Designing a minibinder for a TPR repeat-containing protein from Nostocales

The site on this TPR repeat-containing protein from Nostocales mixes two kinds of chemistry. Aliphatic side chains lie among amides and charged groups on a helical surface, next to an aromatic loop, so a binder has to cover nonpolar patches without stranding polar groups away from water. All structures here are computed models of the complex, and all binding outcomes are predictions drawn from them, not measurements.

Target sequence: MSDYNQAVAIDVNNLAAINNIGFIKYEQGDKETAIQQWQQAIKINNKSAEATLALAVALYGKGEQQQAYKLAETALKLDRKFADFHWMKKHFWGQSMITDAQKFLSTPQMKNLLSQLR

Starting binder, 92 residues: MSFKSIKKLFKRAADGYRKQTLGVEKITKLLLQVYKLIKAKGDPNDPLVKEALDLIAELADGVAPGNGKPSPEDEAIMNRIAEILDRLAANE

Predicted structure:
Amino acid sequence: MSDYNQAVAIDVNNLAAINNIGFIKYEQGDKETAIQQWQQAIKINNKSAEATLALAVALYGKGEQQQAYKLAETALKLDRKFADFHWMKKHFWGQSMITDAQKFLSTPQMKNLLSQLR
Amino acid sequence: MSFKSIKKLFKRAADGYRKQTLGVEKITKLLLQVYKLIKAKGDPNDPLVKEALDLIAELADGVAPGNGKPSPEDEAIMNRIAEILDRLAANE
């Protein structure tokens, strides 16, 4: 019982830390480690719009465009605020991440998706 | 934002980690903020800026498991980051 409760508490605490480390690694230029961190964060909790959108942006830049669009749709359905660059900046996204997110969200496919979601 | 202000933010993270008064989430969030600010303000060719950024990322990796107080290595890293920020502030 205590091991179960401790494991659950560690997973919740680790989700936020894993997500934050992903952003640090991305700003370092270590995009592969950032992707691994966000994939792990989503594995722990697939309702994290922030980790899901961050992963989509990173995968788009890596050339995994079909998967990136699918993940972005999931993320924006969870929380539409992550299409707002002002909010992203306040929510601790670094400049490399914001720049790459702007490129991704400006694609015709993402513009079309955003117009459908309103 | 000055390097002096950035050091103040780092000190909040370091004190929270040393004293166990902040959770892993808040500590890593503060470290991310410090990383962003140093990267935005610092000269990317300055070896002290490069070292600070690398050390902050290494410290975040050490914090993330959430296994308690800083290791001796984490203490050395925190002391060195604070020293670098003092030097960068002095050259401002």

The binder meets the target with its second and third helices. Each trial edits the best design so far and is compared with it.

Trial 1 makes A57S in helix 3, where the binder's alanine only grazes target Ile24, Lys25 and Gln28. The predicted effect is positive, and the edit is kept. Ser57 hydrogen bonds to target Lys25 and Gln28, and binder Lys36 gains a hydrogen bond to the backbone of target Trp93. The hydroxyl probably helps by reaching nearby polar partners while adding little bulk.

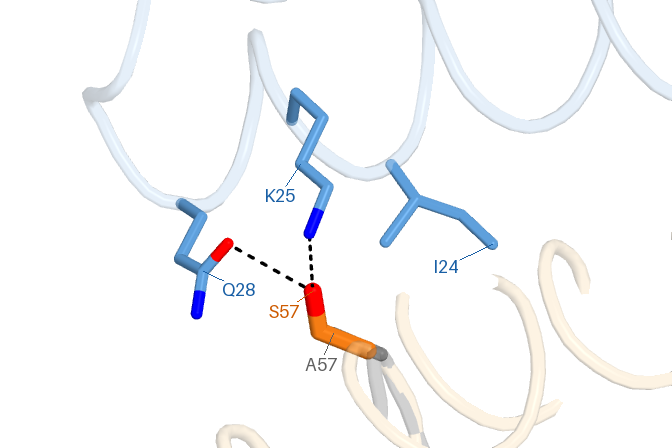
A57S with target Ile24, Lys25 and Gln28, showing the old side chain in gray, the new one in orange and target residues in blue. The close-ups each come from a single predicted structure, whose polar contacts are dashed; the text goes by what most predictions agree on, which may be fewer bonds.

Trial 2 combines G23M/Y35F. Binder Gly23 lies in a loop with no lasting target contact, while Tyr35 in helix 2 rests against target Ile24, Glu27 and Gln28. The variant scores far below the best design so far and is dropped. It cannot be placed reliably on the target, so there are no new contacts to interpret. The loop may need glycine's flexibility, but this trial cannot separate the two edits.

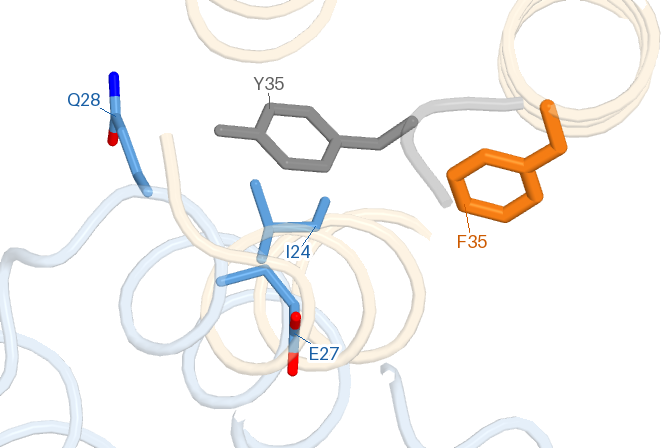
Y35F, with the variant laid onto the earlier design's pose, beside target Ile24, Glu27 and Gln28.

Trial 3, D61E, lengthens the helix 3 aspartate that forms a salt bridge with target Lys25. The modelled interaction gets weaker, so Asp61 stays. Glutamate keeps the bridge and also lies against the lysine. Since the shorter acid already reaches, the extra methylene may only add flexibility that must be given up on binding.

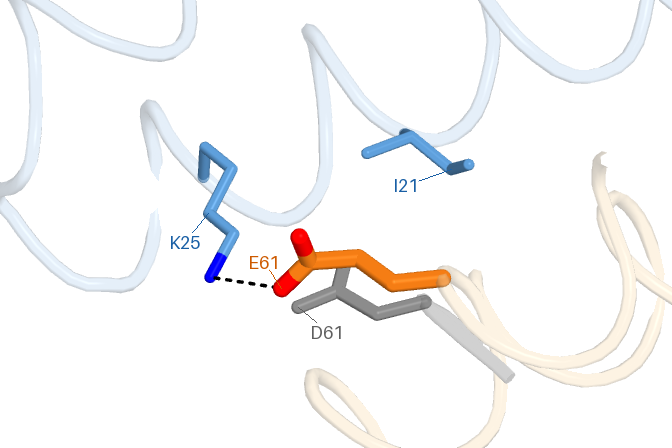
D61E with target Ile21 and Lys25.

Trial 4 tests E25S in helix 2. The binder's glutamate touches target Ala16, and its backbone hydrogen bonds to target Asn20. The predicted effect is neutral, and the edit is not adopted. Serine touches target Asn13 instead and preserves the backbone bond, which suggests that the glutamate side chain contributes little.

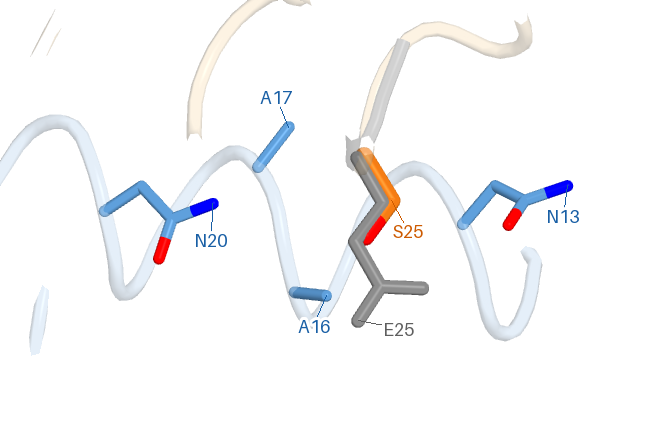
E25S with target Asn13, Ala16, Ala17 and Asn20.

Trial 5 pairs Y35F/A64V. Binder Tyr35 contacts target Ile24, Glu27 and Gln28, and Ala64 in helix 3 contacts target Ile21. This pair scores above the best design so far, and both edits carry forward. Phe35 keeps the tyrosine's partners, while Val64 meets target Ala17. Binder Thr28 and Leu32 also gain packing against target Ile21 and Phe92, respectively. A closer nonpolar fit is a plausible cause, though neither edit can be credited alone. Because Phe35 is acceptable here, suspicion for trial 2 shifts toward G23M.

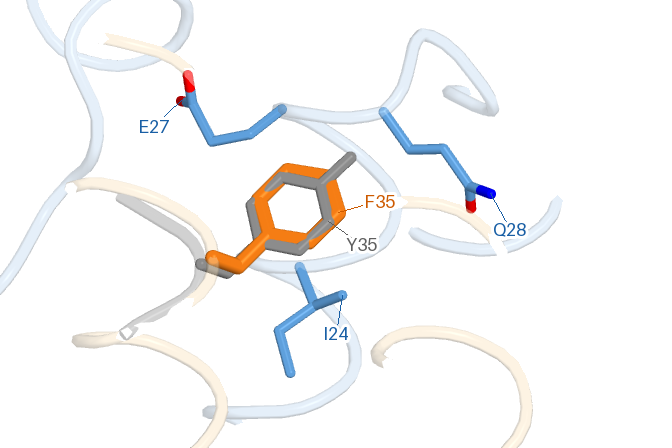
Y35F with target Ile24, Glu27 and Gln28.

Trial 6 introduces Q33Y/L53G. Binder Gln33 in helix 2 leans on target Phe92, and Leu53 in helix 3 only brushes target Gln28. The predicted effect is strongly negative, and both are discarded. Tyr33 still meets Phe92, but Gly53 has no stable contact. Binder Val24 loses target Asn13 and binder Leu32 loses Phe92, although binder Pro65 picks up target Asn14. Glycine may destabilize helix 3 and loosen the fold, but the tyrosine's share is unknown.

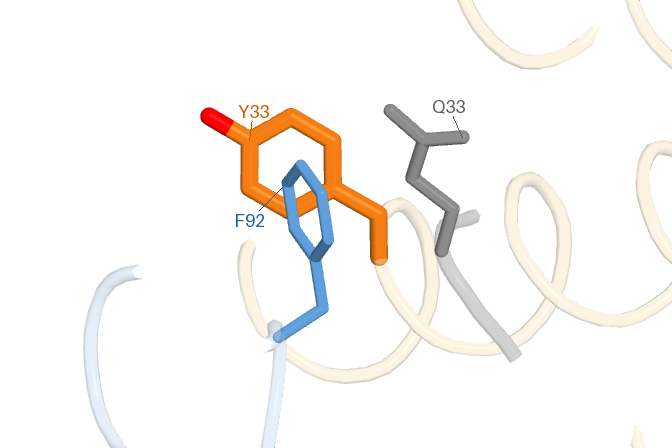
Q33Y with target Phe92.

Trial 7 applies D61E to the design that now carries Phe35 and Val64, where Asp61 still pairs with target Lys25. Again the modelled interaction weakens, and aspartate is retained. Glu61 makes the salt bridge and touches the lysine as before, while binder Leu32 loses contact with target Phe92. The same result in two backgrounds suggests that the shorter acid better suits this spacing.

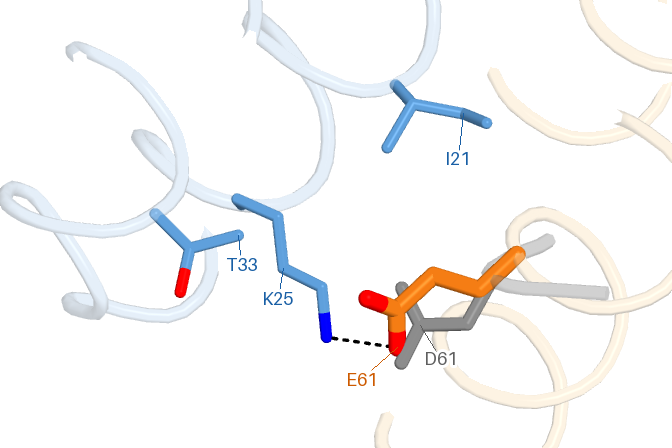
D61E with target Ile21, Lys25 and Thr33.

Trial 8 makes E25Y/N67D. Binder Glu25 now touches target Asn13 and Ala16 and has its backbone bond to Asn20, while Asn67, in a binder loop, has no regular partner on the target. The variant scores well below the best design so far and is set aside. Tyr25 retains only the Ala16 contact, Asp67 stays unengaged, and binder Val64 gains target Ile21. The bulky ring may displace the backbone from Asn20, or the new charge may disturb the loop, and either could account for the large drop.

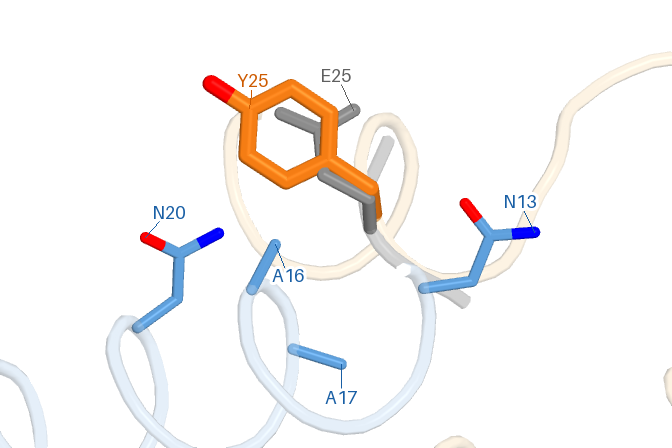
E25Y with target Asn13, Ala16, Ala17 and Asn20.

Trial 9 is K36L in helix 2. The binder's lysine hydrogen bonds to the backbone of target Phe92 and Trp93 and lies along Trp93 and Gly94. The modelled interaction gets stronger, and Leu36 joins the best design so far. It sits against target Phe92 and Gly94, and binder Lys29 gains contact with target Asn20. The lysine's hydrogen bonds may have done little to repay the cost of partly desolvating its charge, whereas leucine covers the aromatic loop without that cost.

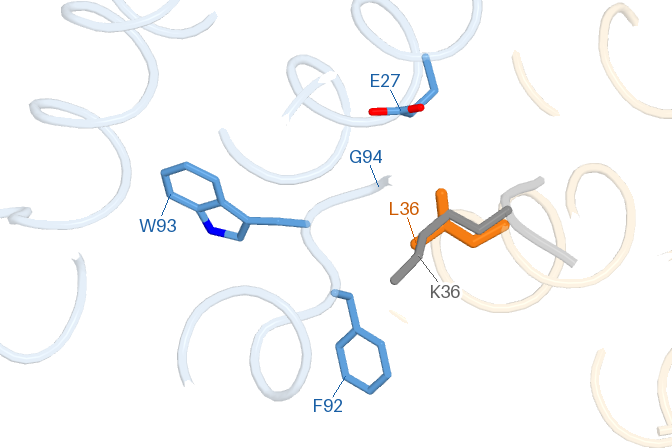
K36L with target Glu27, Phe92, Trp93 and Gly94.

Trial 10, V24T, alters a helix 2 valine that touches target Asn13 and Ala17. The prediction is essentially unchanged, and valine stays. Threonine hydrogen bonds to the backbone of target Asn13 and to target Asn14, apparently an even trade of nonpolar contact for polar contact at similar size.

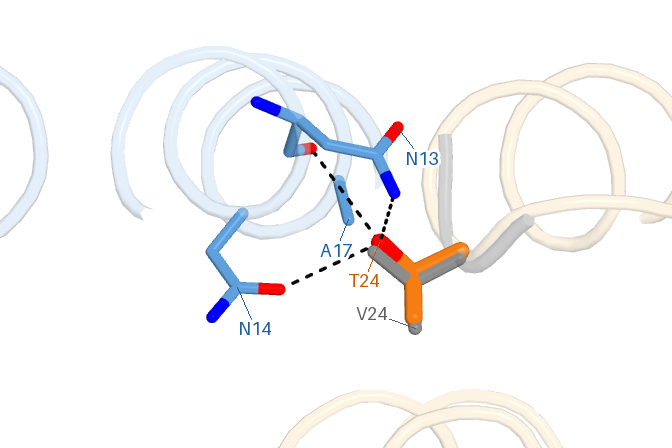
V24T with target Asn13, Asn14 and Ala17.

Trial 11 makes Q33M, replacing the binder glutamine that rests on target Phe92. The variant scores about level with the best design so far and is not kept. Methionine touches the same ring, so a less polar side chain seems to add nothing here.

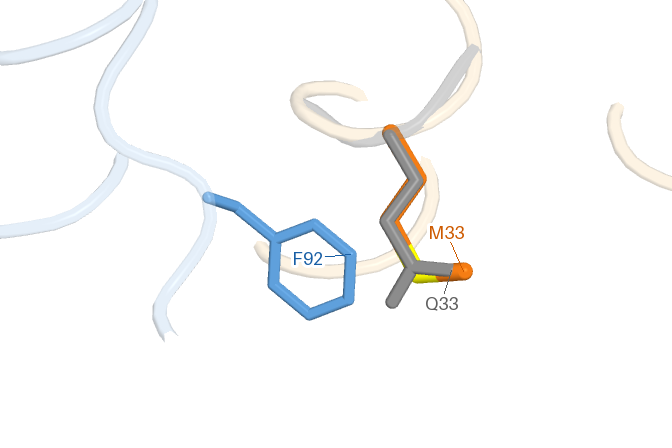
Q33M with target Phe92.

Trial 12 tests L37A at a helix 2 position with no persistent target contact. The predicted effect is negligible, and Leu37 remains. Alanine makes no contact either, and the modelled fold presumably manages without the larger side chain.

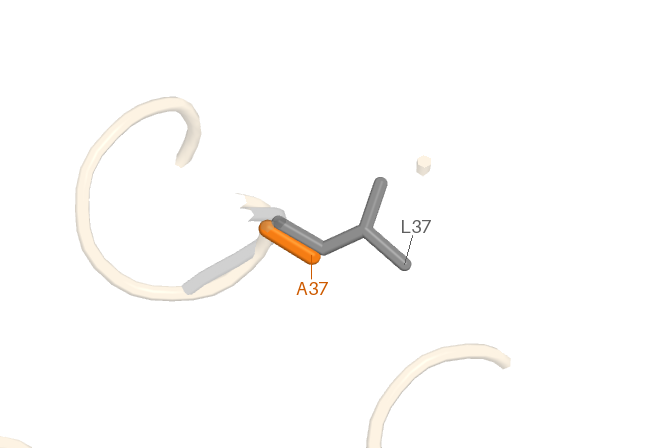
L37A, with no target residue near enough to be drawn.

Trial 13 reverses a charge with E25R, where the binder's glutamate touches target Ala16 and bonds through its backbone to Asn20. The modelled interaction holds roughly steady, and Glu25 stays. Arginine reaches target Asn13 and Ala16 and keeps the backbone bond. Glutamate, serine and arginine all keep that bond and fare alike, while the tyrosine variant lacks it, so the bond likely matters more than the charge.

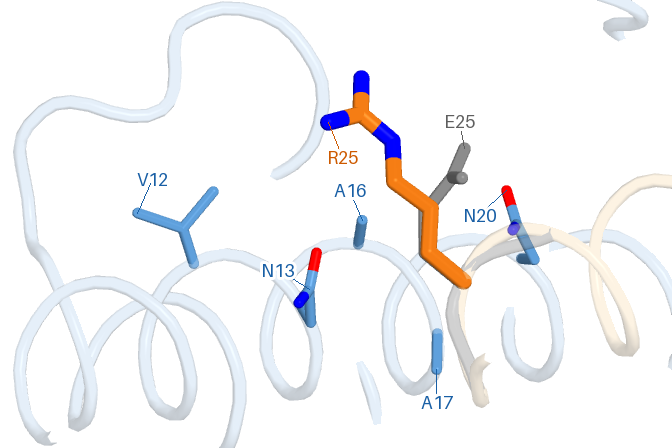
E25R with target Val12, Asn13, Ala16, Ala17 and Asn20.

Trial 14, Q33W, puts a large ring in place of the binder glutamine touching target Phe92. There is no clear predicted change, and the edit is left out. Tryptophan contacts Phe92 and finds no further partner. This tolerance points to L53G as the likelier problem in trial 6, although tyrosine has not been tested alone.

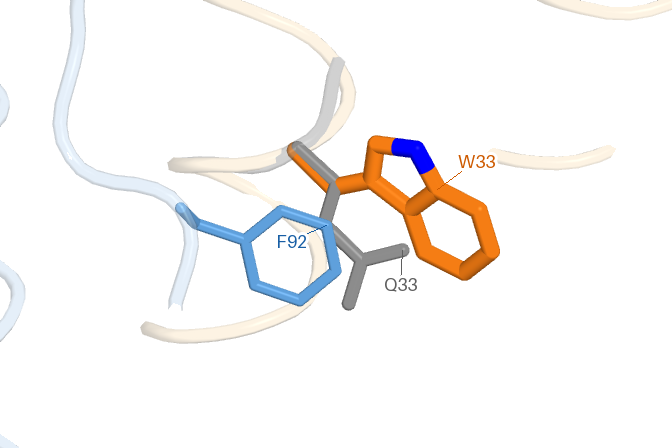
Q33W with target Phe92.

Trial 15 changes neighbours in helix 2 with T28R/K29S. Binder Thr28 fits against target Ala17, Asn20 and Ile21 and hydrogen bonds to Asn20, while binder Lys29 touches target Asn20 and Phe92. The predicted effect is negative and large, and the pair is rejected. No trustworthy bound arrangement emerges. Arginine is probably too big for the threonine's snug position, but the loss of the lysine's contacts may contribute.

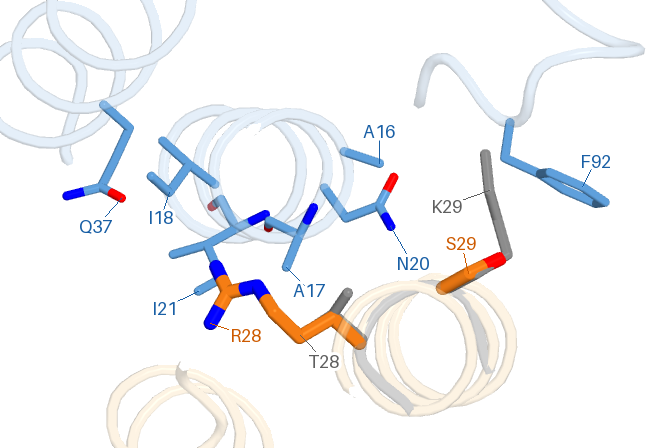
T28R/K29S, with the variant laid onto the earlier design's pose, near target residues including Ala17, Asn20, Ile21 and Phe92.

Trial 16 makes K29I/V64N. Binder Lys29 contacts target Asn20 and Phe92, and binder Val64 by now only skims target Asn14, Ala17 and Ile18. The variant scores below the best design so far, so neither edit is taken. Ile29 keeps the lysine's partners, and Asn64 meets target Ala17 and Ile21. The contacts do not readily explain the decline. An amide against nonpolar side chains or a beta-branched residue in helix 2 could each carry a cost.

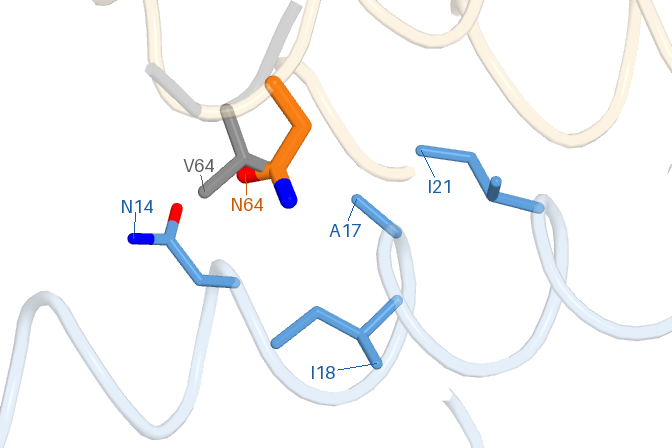
V64N with target Asn14, Ala17, Ile18 and Ile21.

The overall best is the design from trial 9, Y35F/K36L/A57S/A64V. It scores far above the starting binder, and its interface is predicted with confidence.

Final sequence: MSFKSIKKLFKRAADGYRKQTLGVEKITKLLLQVFLLIKAKGDPNDPLVKEALDLISELADGVVPGNGKPSPEDEAIMNRIAEILDRLAANE

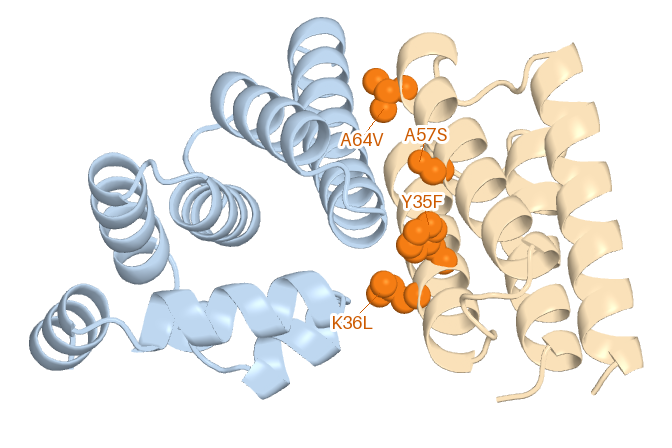
The whole final complex, with the target in pale blue, the binder in pale orange and the side chains that differ from the start as orange spheres.

The predictions favor a binder whose helix 2 supplies most of the nonpolar contact. Leu32 spans target Asn20, Phe23, Ile24 and Phe92, and Phe35 covers target Ile24, Glu27 and Gln28. At position 36, leucine is preferred to lysine against target Phe92 and Gly94. Valine at 64 in helix 3 is supported only in combination with Phe35.

Around this patch, the models favor compact polar side chains: Thr28 for target Asn20, Ser57 for target Lys25 and Gln28, and Asp61 for target Lys25. Binder Lys39 pairs with target Glu27 and binder Asp54 with target Gln28, though neither is varied. Binder positions 24, 25, 33 and 37 accept some substitutions without gain, and the accepted ones at 25 all keep the backbone bond to target Asn20.

The clearest thing to avoid, by these predictions, is glutamate at binder position 61. On the less certain evidence of paired edits, they also disfavor a large residue at 28, tyrosine at 25, glycine at 53, replacing loop Gly23, and isoleucine at 29 together with asparagine at 64.